The target is a bacterial Knr4/Smi1-like domain-containing protein.

Target sequence: MSRERIDRELLLLREGNQAAEFFSEARPTVLYRAVPTDGARRGLPVVTDVIVPVPDGYPASLIDLAGLPVGSPFLVLVKGGGNNQGIVTVDGRQWQLASYHPHNGGGGPPWDQLHHGFHTYFDHILAWLHRLN

Starting antibody Fv, with heavy and light chains each numbered sequentially: VH: DVQLQESGPSLVKPSQTLSLTCSVTGDPNKVNYWSWIRKFPGNRLEYMGYVLPKDKTEYNPSLKSRISITRDTSKNQYYLDLNSVTTEDTATYYCANITGEYWGQGTLVTVSA VL: DIVLTQSPATLSVTPGNSVSLSCRASQSVTQQLHWYQQKSHESPRLLIKYATILESGIPSRFSGSGSGTDFTLSINSVETEDFGMYFCQQSMSFPFTFGGGTKLEIK

Modelled complex:
């Protein structure tokens, strides 16, 4: 896990006015705060916090999954067994990890360790939340 | 640590535009999107609206087309314009981050002839 | 708009006793409900986020419970600095709305 890469990518997010934070708990994790959604038109939250685990061997290993607060109305929209990736405690809160695989067979670009990162994964999180229905 | 401070006039005449500025200092890693909230006499709070990146806004329908929330990210400032005010707009105005961890101290604006 | 109804409007308590404040939503807000304290001449202070999560720096005598439409803020062993107004706020659907408040005062 390259902490230098993560710090640089979070700085890019903050320069784009998106708050994000790294937690070095038992499972290293990035938290995107107050991610905007289309929820106002769908009776869903207009923002939500989202976590993403940092893979072992990052950035050689791809970024995968997404976590939502336990009880989130977005979790009921995750189809199949997708809410089956475990519970994580970050920032004093519990989060349900969900199957979301944009770089691993889920319809997004193949992982590019030179150009992809948590700053580009944010765009995948935006698209994911928009498509949950 | 994050600090927010409202500034602007304390007295506005009916039919004029109320214009307030929220200045933000401190750690940008803790906050992102900004909102305006007001507290009327009698302890009623109203969420007025917020601004997101690329100047996407959401406004309380109770304010209709009278409200505009804008930002200048180079100055870390956020602005509230409320047009055509009446005495019913007399309130303490707060800026806050969208999730409510940080609030300004509030500024009382009185609308009076 | 989602209406939040807080009860009681005023709650008188002797310091050292415990209290519970109620917030009821007109429709489900899941756990998208937050609690604020506001003392005279101060800004609102976030106490509890997402119904049950204590905000950093808030004393552990505060706790929250509930989901859906019925929510409770509990203060165990009320201290003199706890007197003031308490508001619930939902973030489920815009416009976000606040309850009418509960005034906690010394008995």
């Amino acid at each position: 896990m390259s902490r230098e890469r993560i710090d640089r990518e979070l700085l890019l997010l903050r320069e784009g006015n998106q708050a994000a934070e790294f937690f070095s708990e038992a499972r290293p994790t990035v938290l995107y705060r107050a991610v905007p959604t289309d929820g106002a038109r769908r009776g869903l939250p207009v923002v939500t916090d989202v976590i993403v685990p940092v893979p072992d061997g990052y950035p050689a290993s791809l970024i995968d999954l997404a976590g939502l607060p336990v009880g989130s109305p977005f979790l009921v929209l995750v189809k199949g067994g997708g809410n089956n990736q475990g519970i994580v405690t970050v920032d004093g809160r519990q989060w349900q990890l969900a199957s979301y695989h944009p770089h691993n067979g889920g319809g997004g670009p193949p992982w590019d360790q030179l150009h992809h990162g948590f700053h580009t994964y944010f765009d995948h999180i935006l698209a994911w939340l928009h498509r949950l229905n | 640590d994050v600090q927010l401070q409202e500034s602007g006039p304390s007295l506005v005449k009916p039919s004029q535009t109320l214009s307030l500025t929220c200045s933000v200092t401190g750690d940008p890693n803790k906050v992102n999107y900004w909102s305006w909230i007001r507290k009327f006499p009698g302890n009623r709070l109203e969420y007025m609206g917020y601004v997101l990146p690329k100047d996407k806004t959401e406004y309380n329908p109770s304010l209709k087309s009278r409200i505009s929330i804008t930002r200048d990210t180079s100055k870390n400032q956020y602005y509230l314009d409320l047009n055509s005010v009446t005495t019913e707009d007399t309130a303490t105005y707060y800026c806050a981050n969208i999730t409510g961890e940080y609030w300004g101290q509030g500024t009382l604006v009185t609308v009076s002839a | 708009d989602i209406v939040l109804t807080q009860s009681p409007a005023t709650l008188s308590v002797t310091p050292g006793n415990s209290v519970s404040l109620s917030c009821r939503a007109s429709q489900s807000v899941t756990q998208q409900l937050h609690w604020y304290q506001q003392k005279s001449h101060e800004s609102p202070r976030l106490l509890i986020k997402y119904a049950t999560i204590l905000e950093s720096g808030i004393p552990s005598r505060f706790s929250g419970s509930g989901s859906g439409t019925d929510f409770t803020l509990s203060i165990n062993s009320v201290e003199t600095e706890d007197f003031g107004m308490y508001f619930c706020q939902q973030s489920m659907s815009f416009p976000f709305t606040f309850g009418g408040g509960t005034k906690l005062e010394i008995k």

All structures and binding changes here come from a computational model, not from measurement.

## Round 1: Heavy 29, 31 and 32

Where heavy Asn29 to Val, Val31 to Leu and Asn32 to Tyr are made, predicted affinity falls steeply. In the starting CDR-H1, Asn32 rests against target Ala19 and hydrogen-bonds to the backbone of target Arg33, while the other two only graze the surface. The variant cannot be placed reliably, so crowding by the larger tyrosine is only a guess. The starting antibody remains the working design.

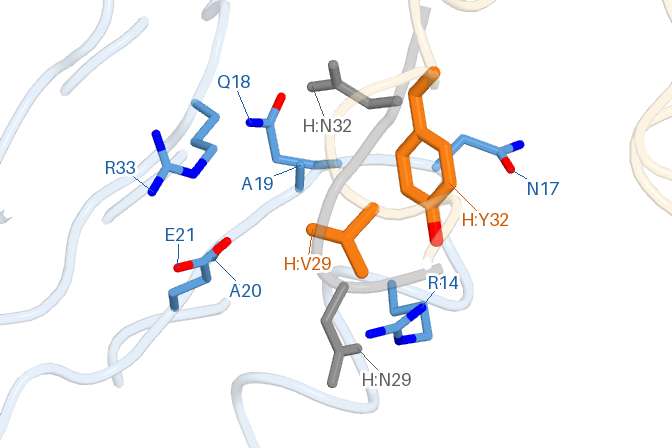
Heavy Asn32 to Tyr and Asn29 to Val near target Arg14, Ala19 and Arg33, with old side chains gray, new ones orange and target residues blue. Dashes in these pictures mark polar contacts in a single prediction; the description keeps to bonds found in a majority of the models.

## Round 2: Heavy 50 and 99

For the variant with heavy Tyr50 to Trp and Thr99 to Gln, the interface is predicted to bind better. Heavy Trp50 gives up the tyrosine's contact with target Val46, while Gln99 in CDR-H3, longer than threonine, just reaches target Arg33 and Ala34. The antibody shifts, settling heavy Tyr33 against target Asn17, Gln18 and Ala19, which may explain the gain. Both swaps are kept.

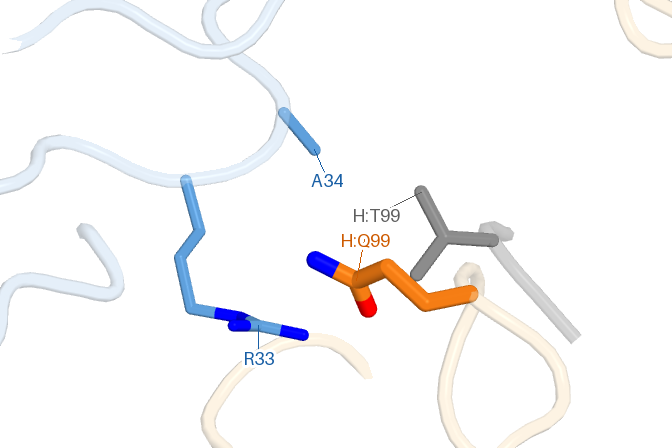
Heavy Thr99 to Gln beside target Arg33 and Ala34.

## Round 3: Heavy 33 and 101

Should heavy Tyr33 to His and Glu101 to Met be adopted, the target is expected to be held about equally tightly. Histidine preserves the hydrogen bond to target Gln18 and adds one to the backbone of target Asn17. Methionine, however, forfeits the glutamate's salt bridge with target Arg33. Gain and loss may cancel, and neither swap is kept.

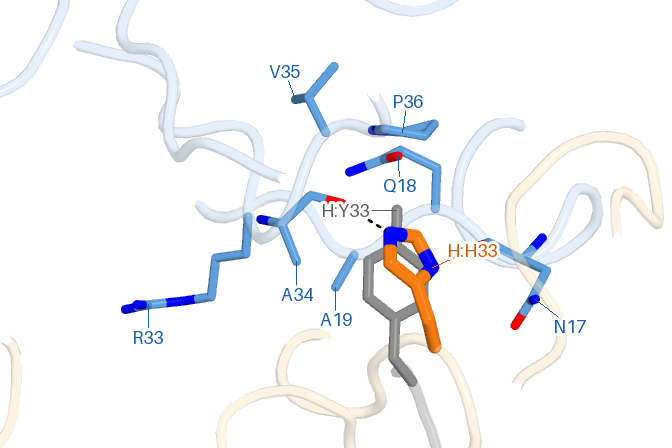
Heavy Tyr33 to His among target Asn17, Gln18, Ala19 and Ala34.

## Round 4: Heavy 54 and light 50

Two changes to the CDR2 loops, heavy Lys54 to Arg and light Tyr50 to Glu, weaken modelled binding. Arginine retains the lysine's backbone hydrogen bond with target Gly16 and its salt bridge with target Asp123. Light Tyr50 lies against target Arg93, but glutamate finds no lasting contact despite its complementary charge. Losing the ring may be the cost, though heavy Glu101 also loses its salt bridge. The working design stands.

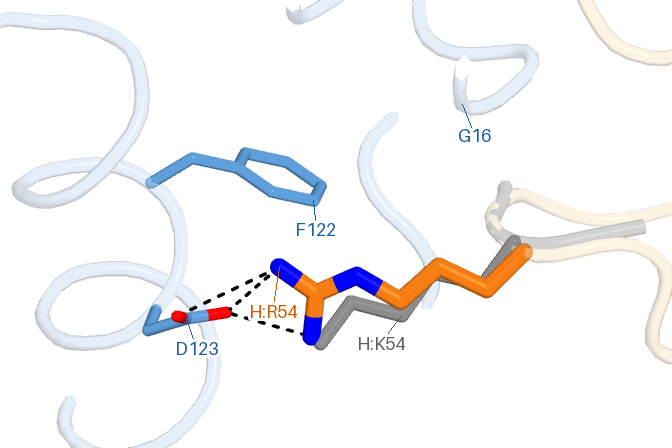
Heavy Lys54 to Arg with target Gly16, Phe122 and Asp123.

## Round 5: Heavy 31 and 99

Combining heavy Val31 to Ala with Gln99 to Glu probably impairs binding, according to the model. The alanine merely brushes target Ala19. Glutamate has nearly the shape of glutamine but puts a negative charge beside target Asp49, making repulsion a plausible cause. The antibody also moves, drawing heavy Tyr33 off target Ala19. Both swaps are dropped.

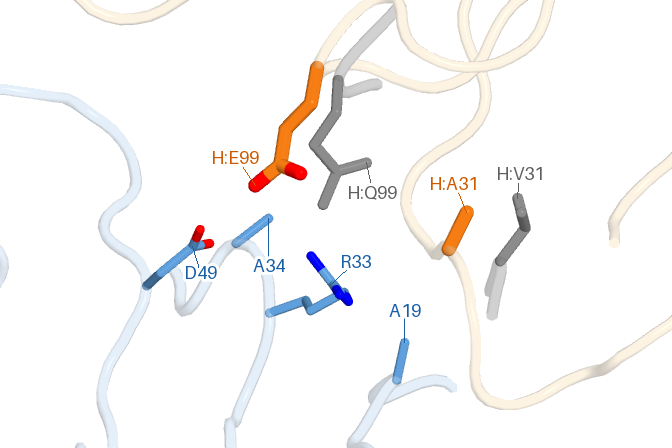
Heavy Gln99 to Glu and Val31 to Ala with target Ala19, Arg33, Ala34 and Asp49.

## Round 6: Heavy 54 and light 92

Under heavy Lys54 to Gly and light Met92 to Tyr, the computed interface becomes much weaker. Glycine removes the charge that pairs with target Asp123. Flexible light Met92 lies along target Gly43, Leu44 and Pro45, where a rigid ring might fit poorly. With no trustworthy structure for the variant, both explanations stay tentative. The working design is unchanged.

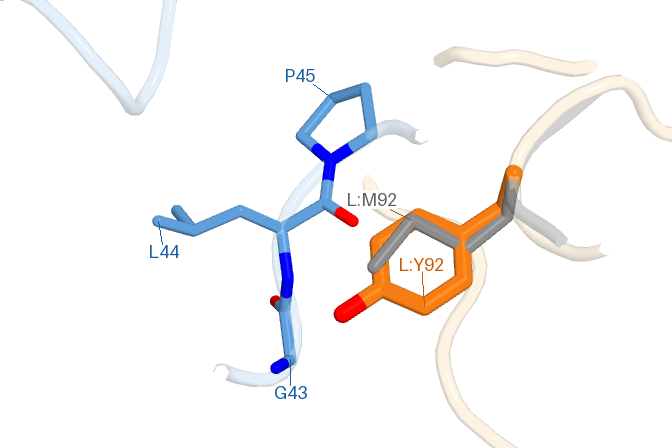
Light Met92 to Tyr, overlaid on the earlier design's pose, near target Gly43, Leu44 and Pro45.

## Round 7: Heavy 30 and light 94

Where heavy Lys30 to Arg and light Phe94 to Trp are made, predicted affinity declines. Arginine forms a salt bridge with target Glu21 but also approaches the positive target Arg33. Tryptophan sits on target Val46, as phenylalanine does. The antibody repositions and CDR-H2 loses contacts with target Gly16, Asn17 and Phe122, perhaps outweighing the gains. Neither swap goes forward.

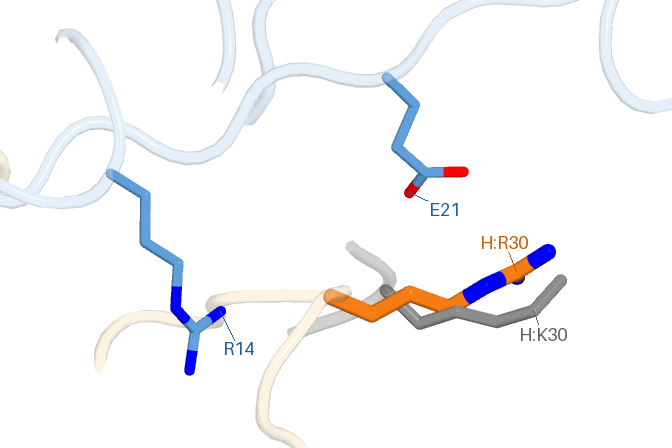
Heavy Lys30 to Arg near target Arg14 and Glu21.

## Round 8: Heavy 50 and light 96

For the variant with heavy Trp50 to Tyr and light Phe96 to Tyr, the modelled interface binds better. The restored heavy Tyr50 regains target Val46, while light Tyr96 only skims that residue. In the shifted complex, heavy Tyr33, Ile98 and Gln99 press against target Pro36, Val47 and Ala34, respectively. This nonpolar packing seems to outweigh contacts lost around target Asn17 to Ala19. Both swaps enter the working design.

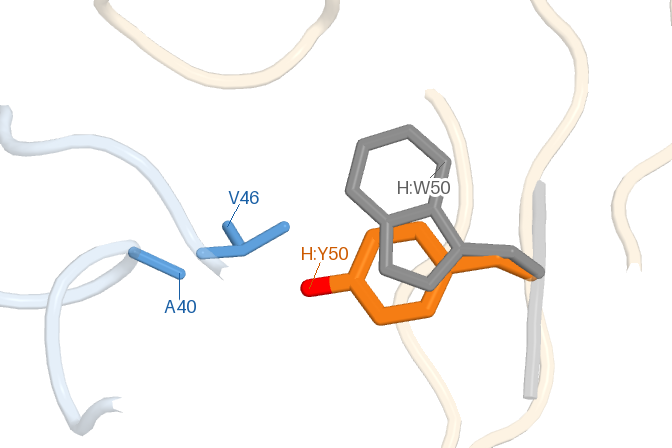
Heavy Trp50 to Tyr near target Ala40 and Val46, with the old binder overlaid on the new pose.

## Round 9: Heavy 29 and 99

Should heavy Asn29 to Gly and Gln99 to Arg be adopted, the target is predicted to be held far more weakly. Arginine turns the glutamine's hydrogen bond with target Asp49 into a salt bridge, but brings positive charge close to target Arg33 and Arg93. Glycine, meanwhile, gives up the asparagine's packing against target Arg14. Repulsion and lost packing could both contribute, and the pair is discarded.

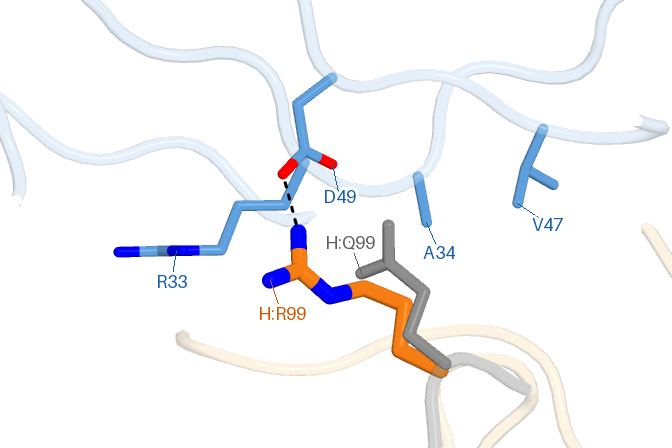
Heavy Gln99 to Arg among target Arg33, Ala34, Val47 and Asp49.

## Round 10: Heavy 50, light 92 and 94

A triple swap of heavy Tyr50 to Gly, light Met92 to Leu and light Phe94 to Leu greatly weakens predicted binding. Beforehand, the tyrosine covers target Val46, the phenylalanine grazes it, and the methionine meets target Pro45 and Pro73. Removing both rings may leave a gap, although the variant's placement is too uncertain to show this. None is kept.

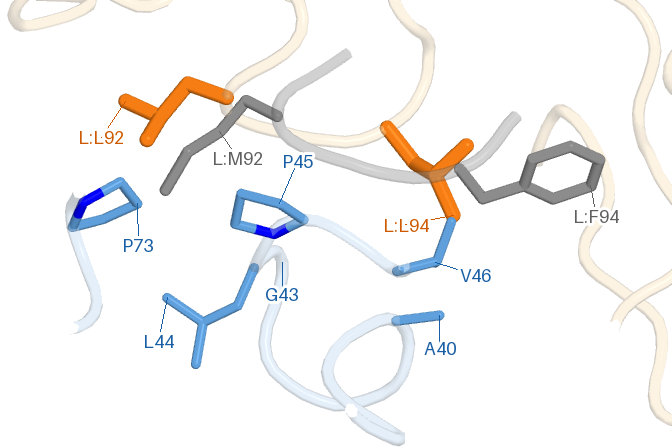
Light Met92 to Leu and Phe94 to Leu near target Pro45, Val46 and Pro73.

## Round 11: Light 31

Light Gln31 to Asp probably improves binding, by the model's estimate. Glutamine in this CDR-L1 position scarcely reaches target Val70 and Gly71, whereas aspartate nestles against Gly71, and light Thr30 gains contact with target Pro73. No salt bridge appears, so the shorter side chain may simply fit this target loop better. Made alone, the swap earns the credit and joins the working design.

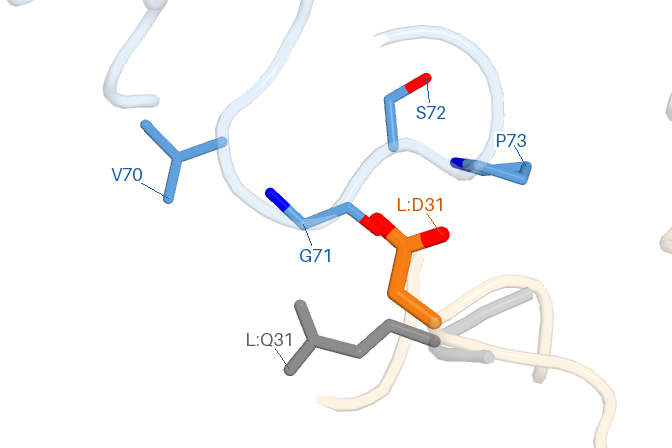
Light Gln31 to Asp beside target Val70, Gly71, Ser72 and Pro73.

## Round 12: Heavy 31 and 100, light 94

Under heavy Val31 to Ala, heavy Gly100 to Leu and light Phe94 to Trp, the interface is expected to become stronger. Light Phe94 has no stable contact at this stage, but the larger tryptophan reaches target Ala40. Heavy position 31 still just brushes target Ala19, and heavy position 100 makes no lasting contact either way, so direct contacts explain no benefit there.

All three are kept. Heavy Ala31 and light Trp94 also appear in losing rounds, so a combination's result need not describe each member.

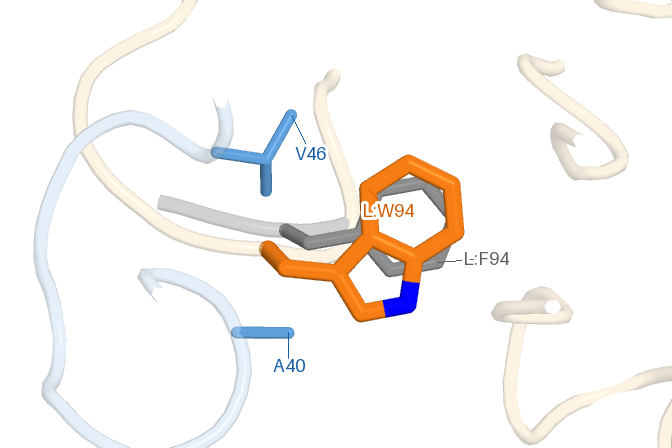
Light Phe94 to Trp with target Ala40 and Val46.

## Round 13: Heavy 50 and light 50

Where heavy Tyr50 to Ser and light Tyr50 to Ile are made, computed affinity drops sharply. Serine loses target Val46, isoleucine hardly reaches target Arg93, and light Asp31 loses its packing on target Gly71. New contacts elsewhere, including a salt bridge from heavy Lys56 to target Asp38, apparently cannot make up for the two rings. The working design keeps both tyrosines.

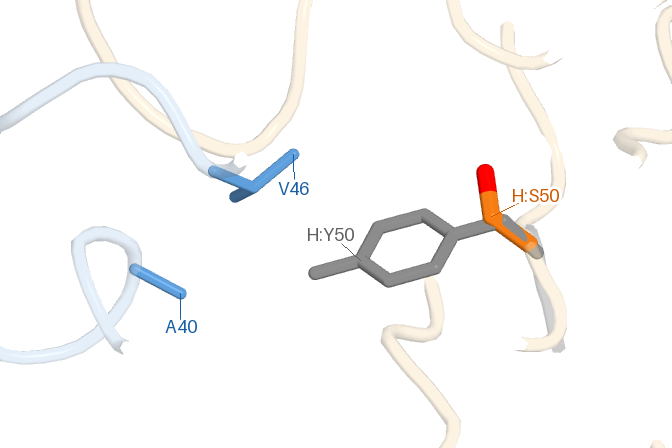
Heavy Tyr50 to Ser near target Ala40 and Val46.

## Round 14: Heavy 31 and light 92

For the variant with heavy Ala31 to Met and light Met92 to Leu, the interface is predicted to bind worse. Local contacts explain little: heavy Met31 still grazes target Ala19, and light Leu92 still meets target Pro45 and Pro73. Heavy Asn32 does lose its hydrogen bond to the backbone of target Asn17, perhaps disturbed by its bulkier neighbor. Neither swap is retained.

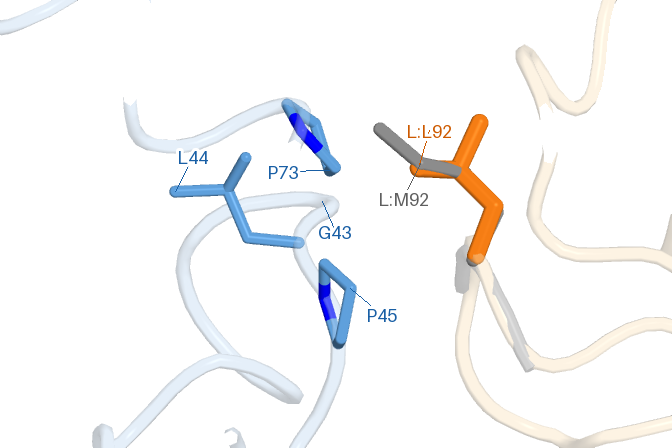
Light Met92 to Leu with target Gly43, Leu44, Pro45 and Pro73.

## The resulting design

The best design comes from round 12 and is predicted to bind far better than the start, with a confidently modelled interface. Its net swaps are heavy Val31 to Ala, Thr99 to Gln and Gly100 to Leu, and light Gln31 to Asp, Phe94 to Trp and Phe96 to Tyr.

Final sequence: VH: DVQLQESGPSLVKPSQTLSLTCSVTGDPNKANYWSWIRKFPGNRLEYMGYVLPKDKTEYNPSLKSRISITRDTSKNQYYLDLNSVTTEDTATYYCANIQLEYWGQGTLVTVSA VL: DIVLTQSPATLSVTPGNSVSLSCRASQSVTDQLHWYQQKSHESPRLLIKYATILESGIPSRFSGSGSGTDFTLSINSVETEDFGMYFCQQSMSWPYTFGGGTKLEIK

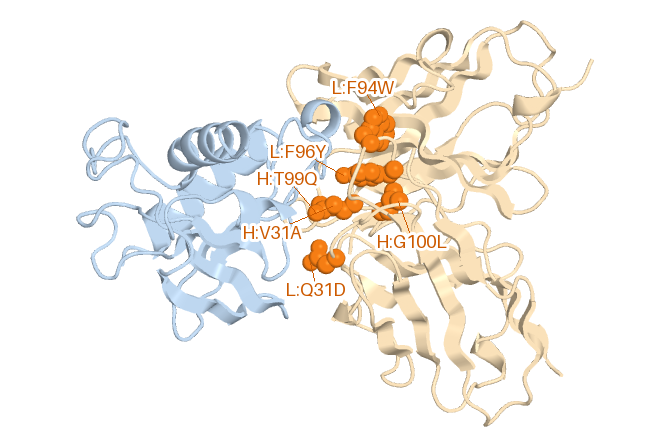
The final complex, with the target pale blue, the binder pale orange and side chains that differ from the start as orange spheres.

## What this target wants

The predictions favor aromatic and hydrophobic cover for target Val46 and Val47, supplied by heavy Tyr50, heavy Ile98 and light Tyr96, which also hydrogen-bonds to the Val46 backbone. Around this patch, they favor light Trp94 on target Ala40, light Tyr50 on target Arg93, flexible light Met92 on target Pro45 and Pro73, and short light Asp31 at target Gly71. Only that last choice is tested alone.

They also favor neutral hydrogen-bonding side chains: heavy Asn29, Asn32, Tyr33 and Gln99 engage target Arg14, Asn17, Gln18 and Asp49, respectively.

The combined swaps argue against shrinking either Tyr50, replacing light Met92 or removing the CDR-H1 asparagines. They also disfavor either charge at heavy 99, where the target presents acidic and basic neighbors together.